# Substitutions in a minibinder against a Rhodobacterales Hpt domain protein

Target, an Hpt domain protein from Rhodobacterales: MNRTFPIESALIAALDAGDFVRRHGNSLSELLHMIAGDCGLDLYCEAERLLDGLSPDPVGVGRAVREMRDLLADADAPADRYAAALRWHGARLTDLASRLPA

Starting binder: SELEEIAEEIVEEVKDKPEGEIGLVLFSDFIEVIKEFGVKAVAEFVEAMVEAAEDNEELEEFVKDFLEDLEEEIGDIAEDNGLSLSELEQ

A model of the two together, with the target as the first chain:
Amino acid sequence: MNRTFPIESALIAALDAGDFVRRHGNSLSELLHMIAGDCGLDLYCEAERLLDGLSPDPVGVGRAVREMRDLLADADAPADRYAAALRWHGARLTDLASRLPA
Amino acid sequence: SELEEIAEEIVEEVKDKPEGEIGLVLFSDFIEVIKEFGVKAVAEFVEAMVEAAEDNEELEEFVKDFLEDLEEEIGDIAEDNGLSLSELEQ
């Protein structure tokens, strides 16, 4: 373990993921639902539950974030007007995933 | 104003939609306002949206909270959509 306390960094990243879901969950969940139907919405709901605690588990959070990222990365925009939102949410999930343990 | 007219049209579009779809429309229109009117217009747009929604307390609260959160992230959002903040800061 290096001197930068990797466990604390992973916890900060998990809390940042929770903040992202809190701020943007309405648009994220709708994108997932439009792209993958009930499966997309179910994935979002599981992620939301994992992120809603005071001390989220960074490994579990990382898995949820990566699953949402993968759904958005493989998708075309559900309509042209939503292409910017798809790109932004995908980029944010990719950034969060890079900070969370595999 | 033009932003007031746009805001009224958006409220009419979203008033009967579920919150997830409203959020997605608001996000998309937030980007279009930045593209067409610049970052400086965003504060006026948020005020116009809140005013347009004032007759519907639930919608007004959602719109206000959602757009103010986006406004806090305006730099990241503009950058991710190909808009340079240096072009918009004057």

All structures and outcomes here come from computational prediction, and none is measured.

## D69W

How does the binder fare with tryptophan in place of D69 on helix 4?

Prediction: The mutant underperforms the starting design in silico. Binder D69 only grazes target R23, yet with W69 the binder cannot be placed reliably. A bulky indole may suit this spot less than a small acid near an arginine.

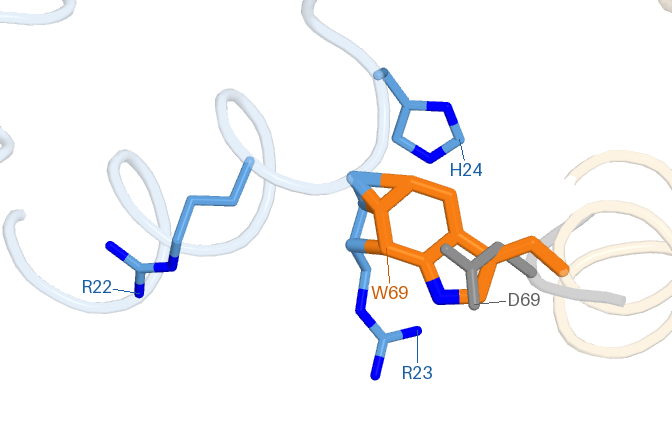
D69W with target R22, R23 and H24, showing the old side chain in gray, the new in orange and target residues in blue. In every panel, a dashed line is a polar contact in that particular model; the text follows the consensus of the predictions, so the two can differ.

## F62D and D69E

What happens when binder F62 becomes an acid and D69 grows by one carbon?

Prediction: The pair underperforms in silico, so the starting design remains the incumbent. Binder F62, on helix 4, rests against target N26, whereas the mutant has no dependable binding mode. Losing the ring is a plausible cause, but D69E could contribute.

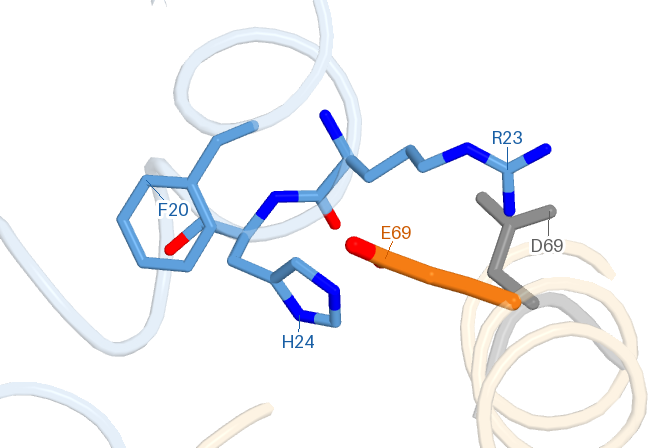
D69E, overlaid on the earlier design's pose, with target F20, R23 and H24.

## E73N

Does a shorter, neutral side chain at binder position 73 matter?

Prediction: In silico the mutant roughly ties with the incumbent and is not kept. Binder E73, on helix 4, hydrogen-bonds to target H24 and lies against it, while N73 only brushes target H24 and W88. Elsewhere, gains such as a hydrogen bond from binder E19 to target N26 may offset losses, including the salt bridge from binder D29 to target R81.

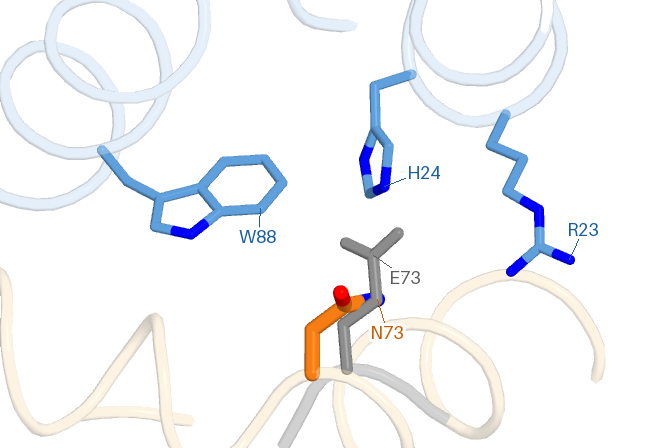
E73N with target R23, H24 and W88.

## L24Y

What does tyrosine do in place of L24 on binder helix 2?

Prediction: It underperforms by a wide margin in silico. Binder L24 nestles against target L31 and Y82, and the mutant yields no trustworthy complex. This hydrophobic patch probably fits leucine better than a long, rigid ring with a polar tip.

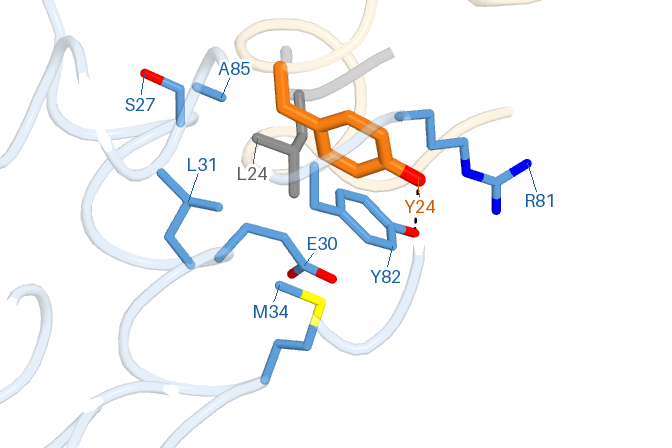
L24Y with target S27, E30, L31, M34 and Y82.

## S28Q and D29A

How do glutamine and alanine compare with these neighbors on binder helix 2?

Prediction: Together they greatly underperform in silico. The incumbent holds target R81 by its backbone, through a hydrogen bond from binder S28, and by its side chain, through a salt bridge from D29. The mutant's placement is uncertain. Alanine removes the charge and glutamine may be too long, but their effects cannot be separated.

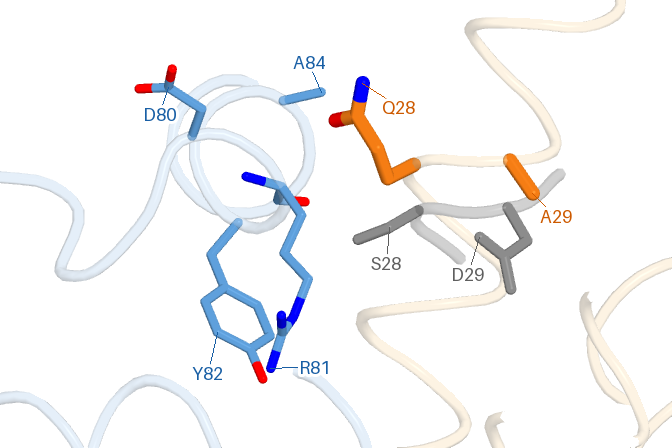
S28Q and D29A with target R81, Y82 and A84.

## F62P

What follows from proline at binder position 62?

Prediction: The mutant underperforms severely in silico. No credible binding mode remains. Proline removes the ring that meets target N26 and, lacking a backbone amide hydrogen, may also distort binder helix 4.

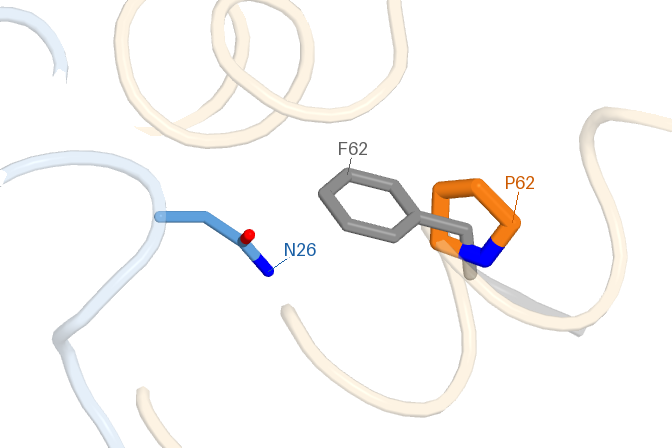
F62P, overlaid on the earlier design's pose, with target N26.

## I77V and D80E

What if binder helix 4 has a smaller hydrophobic residue at 77 and a longer acid at 80?

Prediction: Performance in silico is about level, and the incumbent stays. Binder V77 still touches target W88, and E80 keeps both the hydrogen bond and the packing that D80 has with that tryptophan. Similar chemistry appears to do the same job.

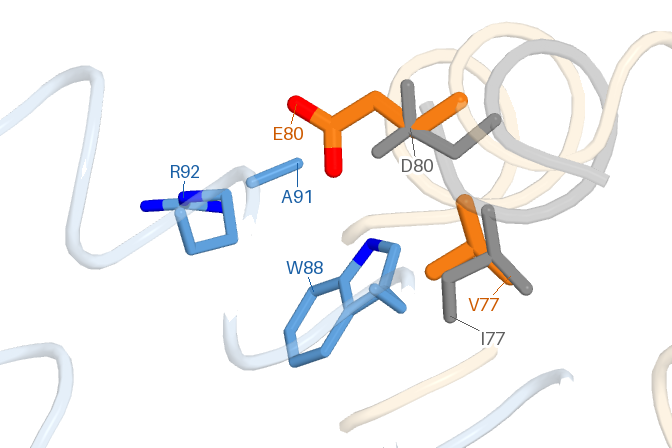
I77V and D80E with target W88, A91 and R92.

## V25Y and I77M

How does the binder respond to a ring at 25 and a flexible methionine at 77?

Prediction: This mutant underperforms in silico. In the incumbent, V25 on helix 2 lies against target R81 and Y82, and I77 against target W88. Without a reliable mutant structure, the contacts cannot say which substitution is responsible.

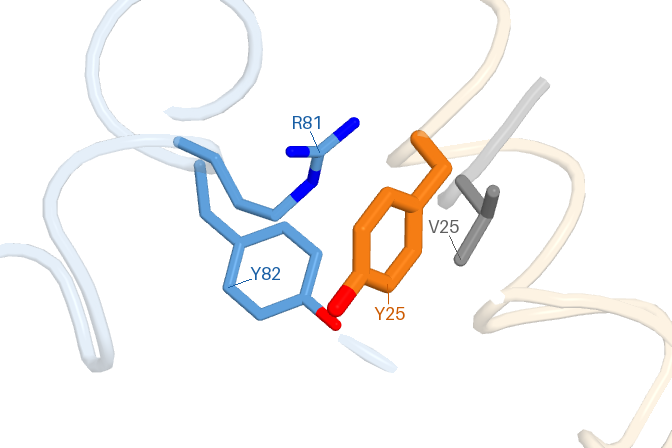
V25Y with target R81 and Y82.

## E13N and F27Y

What comes of neutralizing binder E13 and adding a hydroxyl to F27?

Prediction: In silico, the combination underperforms. Binder E13 on helix 1 forms a salt bridge with target R81, while F27 on helix 2 sits against target A85, W88 and H89. The mutant docks ambiguously, perhaps because of the lost charge or a poorly accommodated hydroxyl.

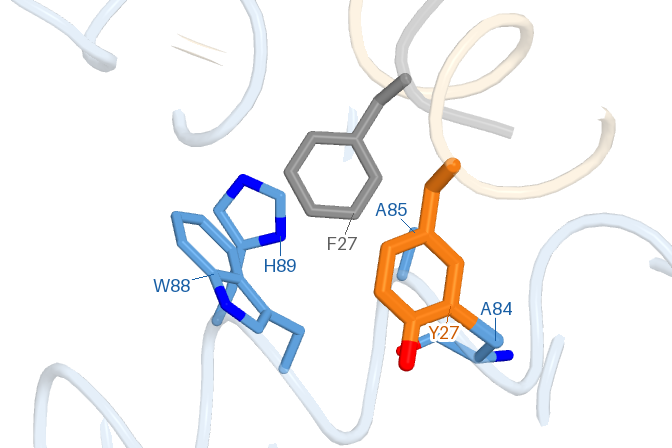
F27Y with target A84, A85, W88 and H89.

## L24F and E73F

What is the effect of phenylalanine at both binder positions 24 and 73?

Prediction: The mutant underperforms heavily in silico. Its binding mode is unresolved. One ring may crowd target L31 and Y82, and the other cannot reproduce the hydrogen bond to target H24; either could be costly.

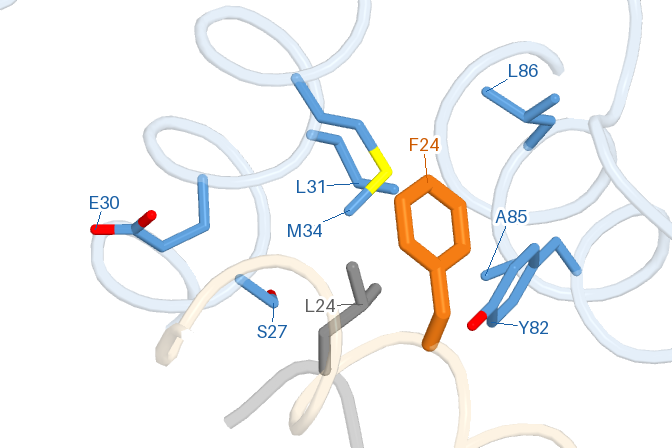
L24F with target L31, M34, Y82 and A85.

## L24V and S28Y

Suppose binder position 24 shrinks while 28 grows: what results?

Prediction: The pair underperforms in silico, leaving the starting design in place. No convincing complex emerges. Valine may fall short of target L31 and Y82, or tyrosine may not fit where serine meets the backbone of target R81.

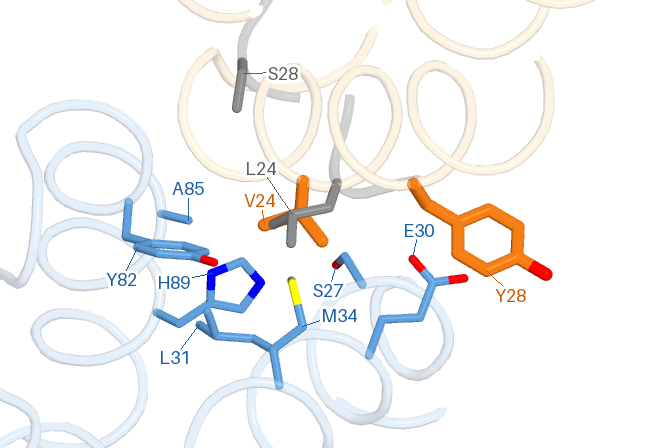
L24V and S28Y with target S27, L31, Y82 and A85.

## D80Y

How does tyrosine compare with aspartate at binder position 80?

Prediction: It outperforms by a wide margin in silico, and this mutant becomes the incumbent. Binder D80 touches and hydrogen-bonds to target W88, whereas Y80 spreads across target R87, W88 and A91. Binder E73 gains a salt bridge with target R92 and binder D76 a hydrogen bond to target W88, although binder N81 loses its bond to target R87. Broader nonpolar contact probably helps outweigh the lost bonds.

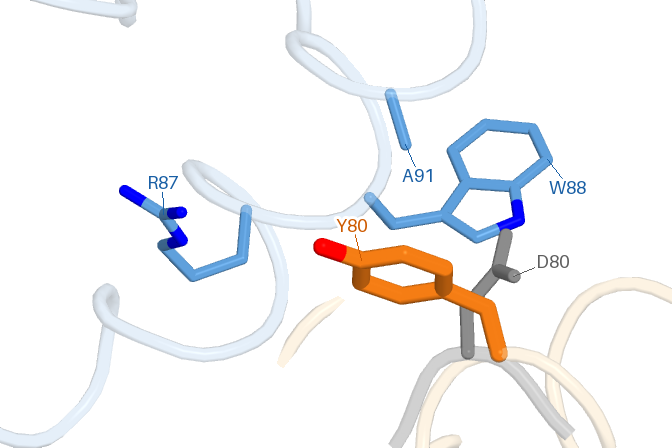
D80Y with target R87, W88 and A91.

## F27T

With Y80 in the binder, what does threonine do at position 27?

Prediction: The mutant underperforms the new incumbent in silico. Binder T27 still touches target A85 and W88 but no longer reaches H89, and the bond from binder D76 to target W88 disappears. Threonine seems too small to fill the ring's place.

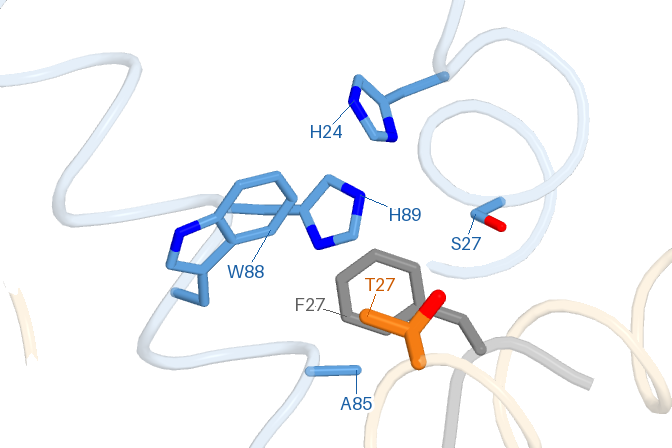
F27T with target A85, W88 and H89.

## F27E and S28I

What if binder position 27 turns acidic and 28 hydrophobic?

Prediction: In silico this underperforms sharply. Binder E27 hydrogen-bonds to target H24, S27 and H89 but gives up A85 and W88. Binder I28 lies against target R81 and Y82 without serine's backbone bond, and binder D29 loses its salt bridge to R81. The new polar contacts apparently do not repay these combined losses.

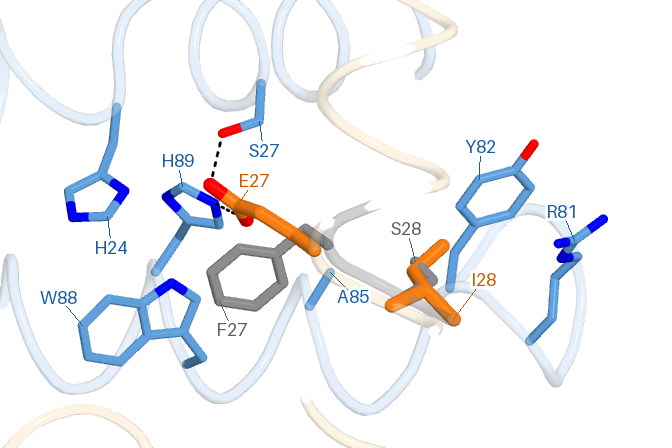
F27E and S28I with target H24, S27, R81, Y82 and H89.

## Y80S

How does the binder fare with serine at 80?

Prediction: Serine underperforms tyrosine in silico. It keeps contact with target W88 but not R87 or A91. Binder N81 regains its hydrogen bond to target R87, which suggests that the ring's coverage is worth more than that bond.

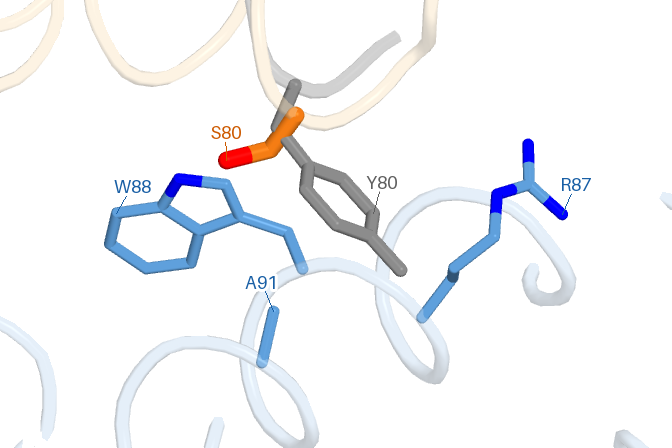
Y80S with target R87, W88 and A91.

## E73N alongside Y80

What does asparagine at 73 do now that the binder carries Y80?

Prediction: The mutant greatly underperforms in silico. Binder E73 here has a salt bridge with target R92 as well as its hydrogen bond to H24, while N73 merely skims target W88 and R92. That added charge pair may explain why a substitution that is neutral in the starting design is now costly.

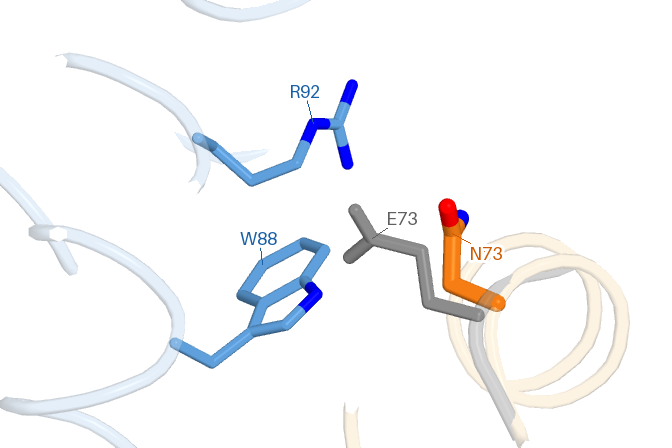
E73N, with the old binder overlaid on the new pose, beside target W88 and R92.

## D76M and Y80W

What do methionine at 76 and a larger ring at 80 do on binder helix 4?

Prediction: They underperform in silico. Binder M76 leans on target R92 but forfeits aspartate's salt bridge to it and hydrogen bond to target W88. Binder W80 covers target W88 and A91 but misses R87. Either substitution could account for the decline.

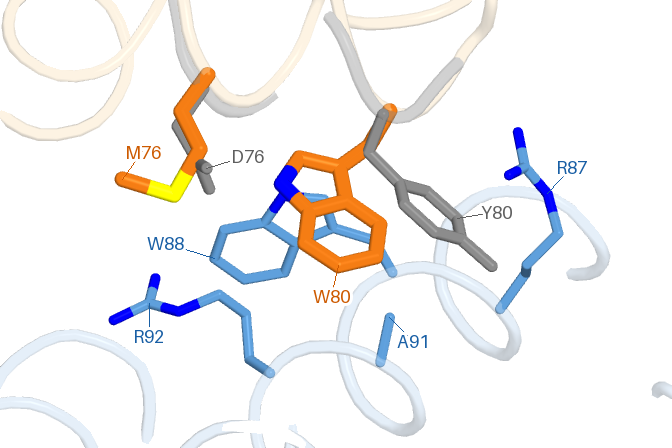
D76M and Y80W with target R87, W88, A91 and R92.

## E21K and E73D

What results from reversing the charge at binder position 21 and shortening the acid at 73?

Prediction: The mutant outperforms the incumbent in silico, and both substitutions are kept. On binder helix 2, K21 rests against target E30, where E21 puts two negative charges close together. Binder D73 keeps the hydrogen bond to target H24 and pairs with target R23 instead of R92. Relieved repulsion and the new pairing may both help; neither is tested alone.

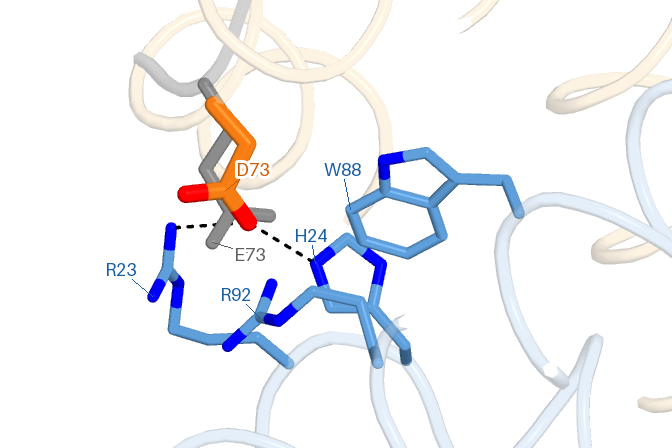
E73D with target R23, H24, W88 and R92.

## What this target wants from a binder

The best design carries E21K, E73D and D80Y, and far outperforms the start in silico: SELEEIAEEIVEEVKDKPEGKIGLVLFSDFIEVIKEFGVKAVAEFVEAMVEAAEDNEELEEFVKDFLEDLEEDIGDIAEYNGLSLSELEQ

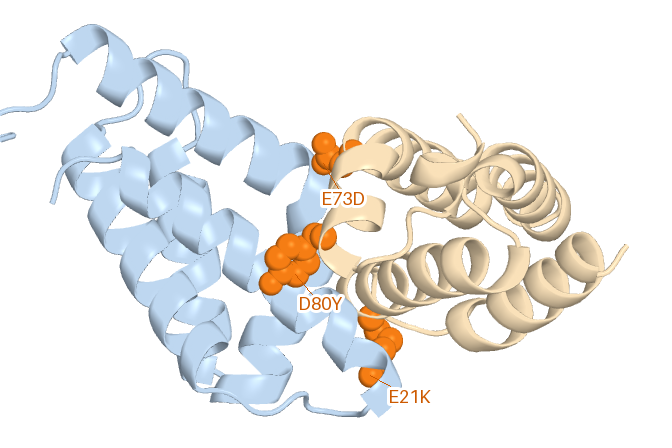
The final complex, with the target pale blue, the binder pale orange and side chains that differ from the start as orange spheres.

The predictions favor nonpolar contacts from binder helices 2 and 4: leucine at 24 against target L31 and Y82, phenylalanine at 27 against target A85, W88 and H89, and tyrosine at 80 across target R87, W88 and A91. That tyrosine is the only gain traced to a single substitution. Binder I77 and F62 add packing against target W88 and N26, respectively.

They also favor complementary polar groups: small binder S28 at the backbone of target R81, and binder acids at 13, 29, 69, 72, 73 and 76 facing an arginine-rich surface. Beside target E30, lysine appears preferable to an acid.

The predictions argue against tyrosine at binder position 24, proline at 62, tryptophan at 69, small polar replacements for the rings at 27 and 80, and, once Y80 is present, asparagine at 73. Larger residues at binder position 28 also look unfavorable, though they appear only in paired substitutions.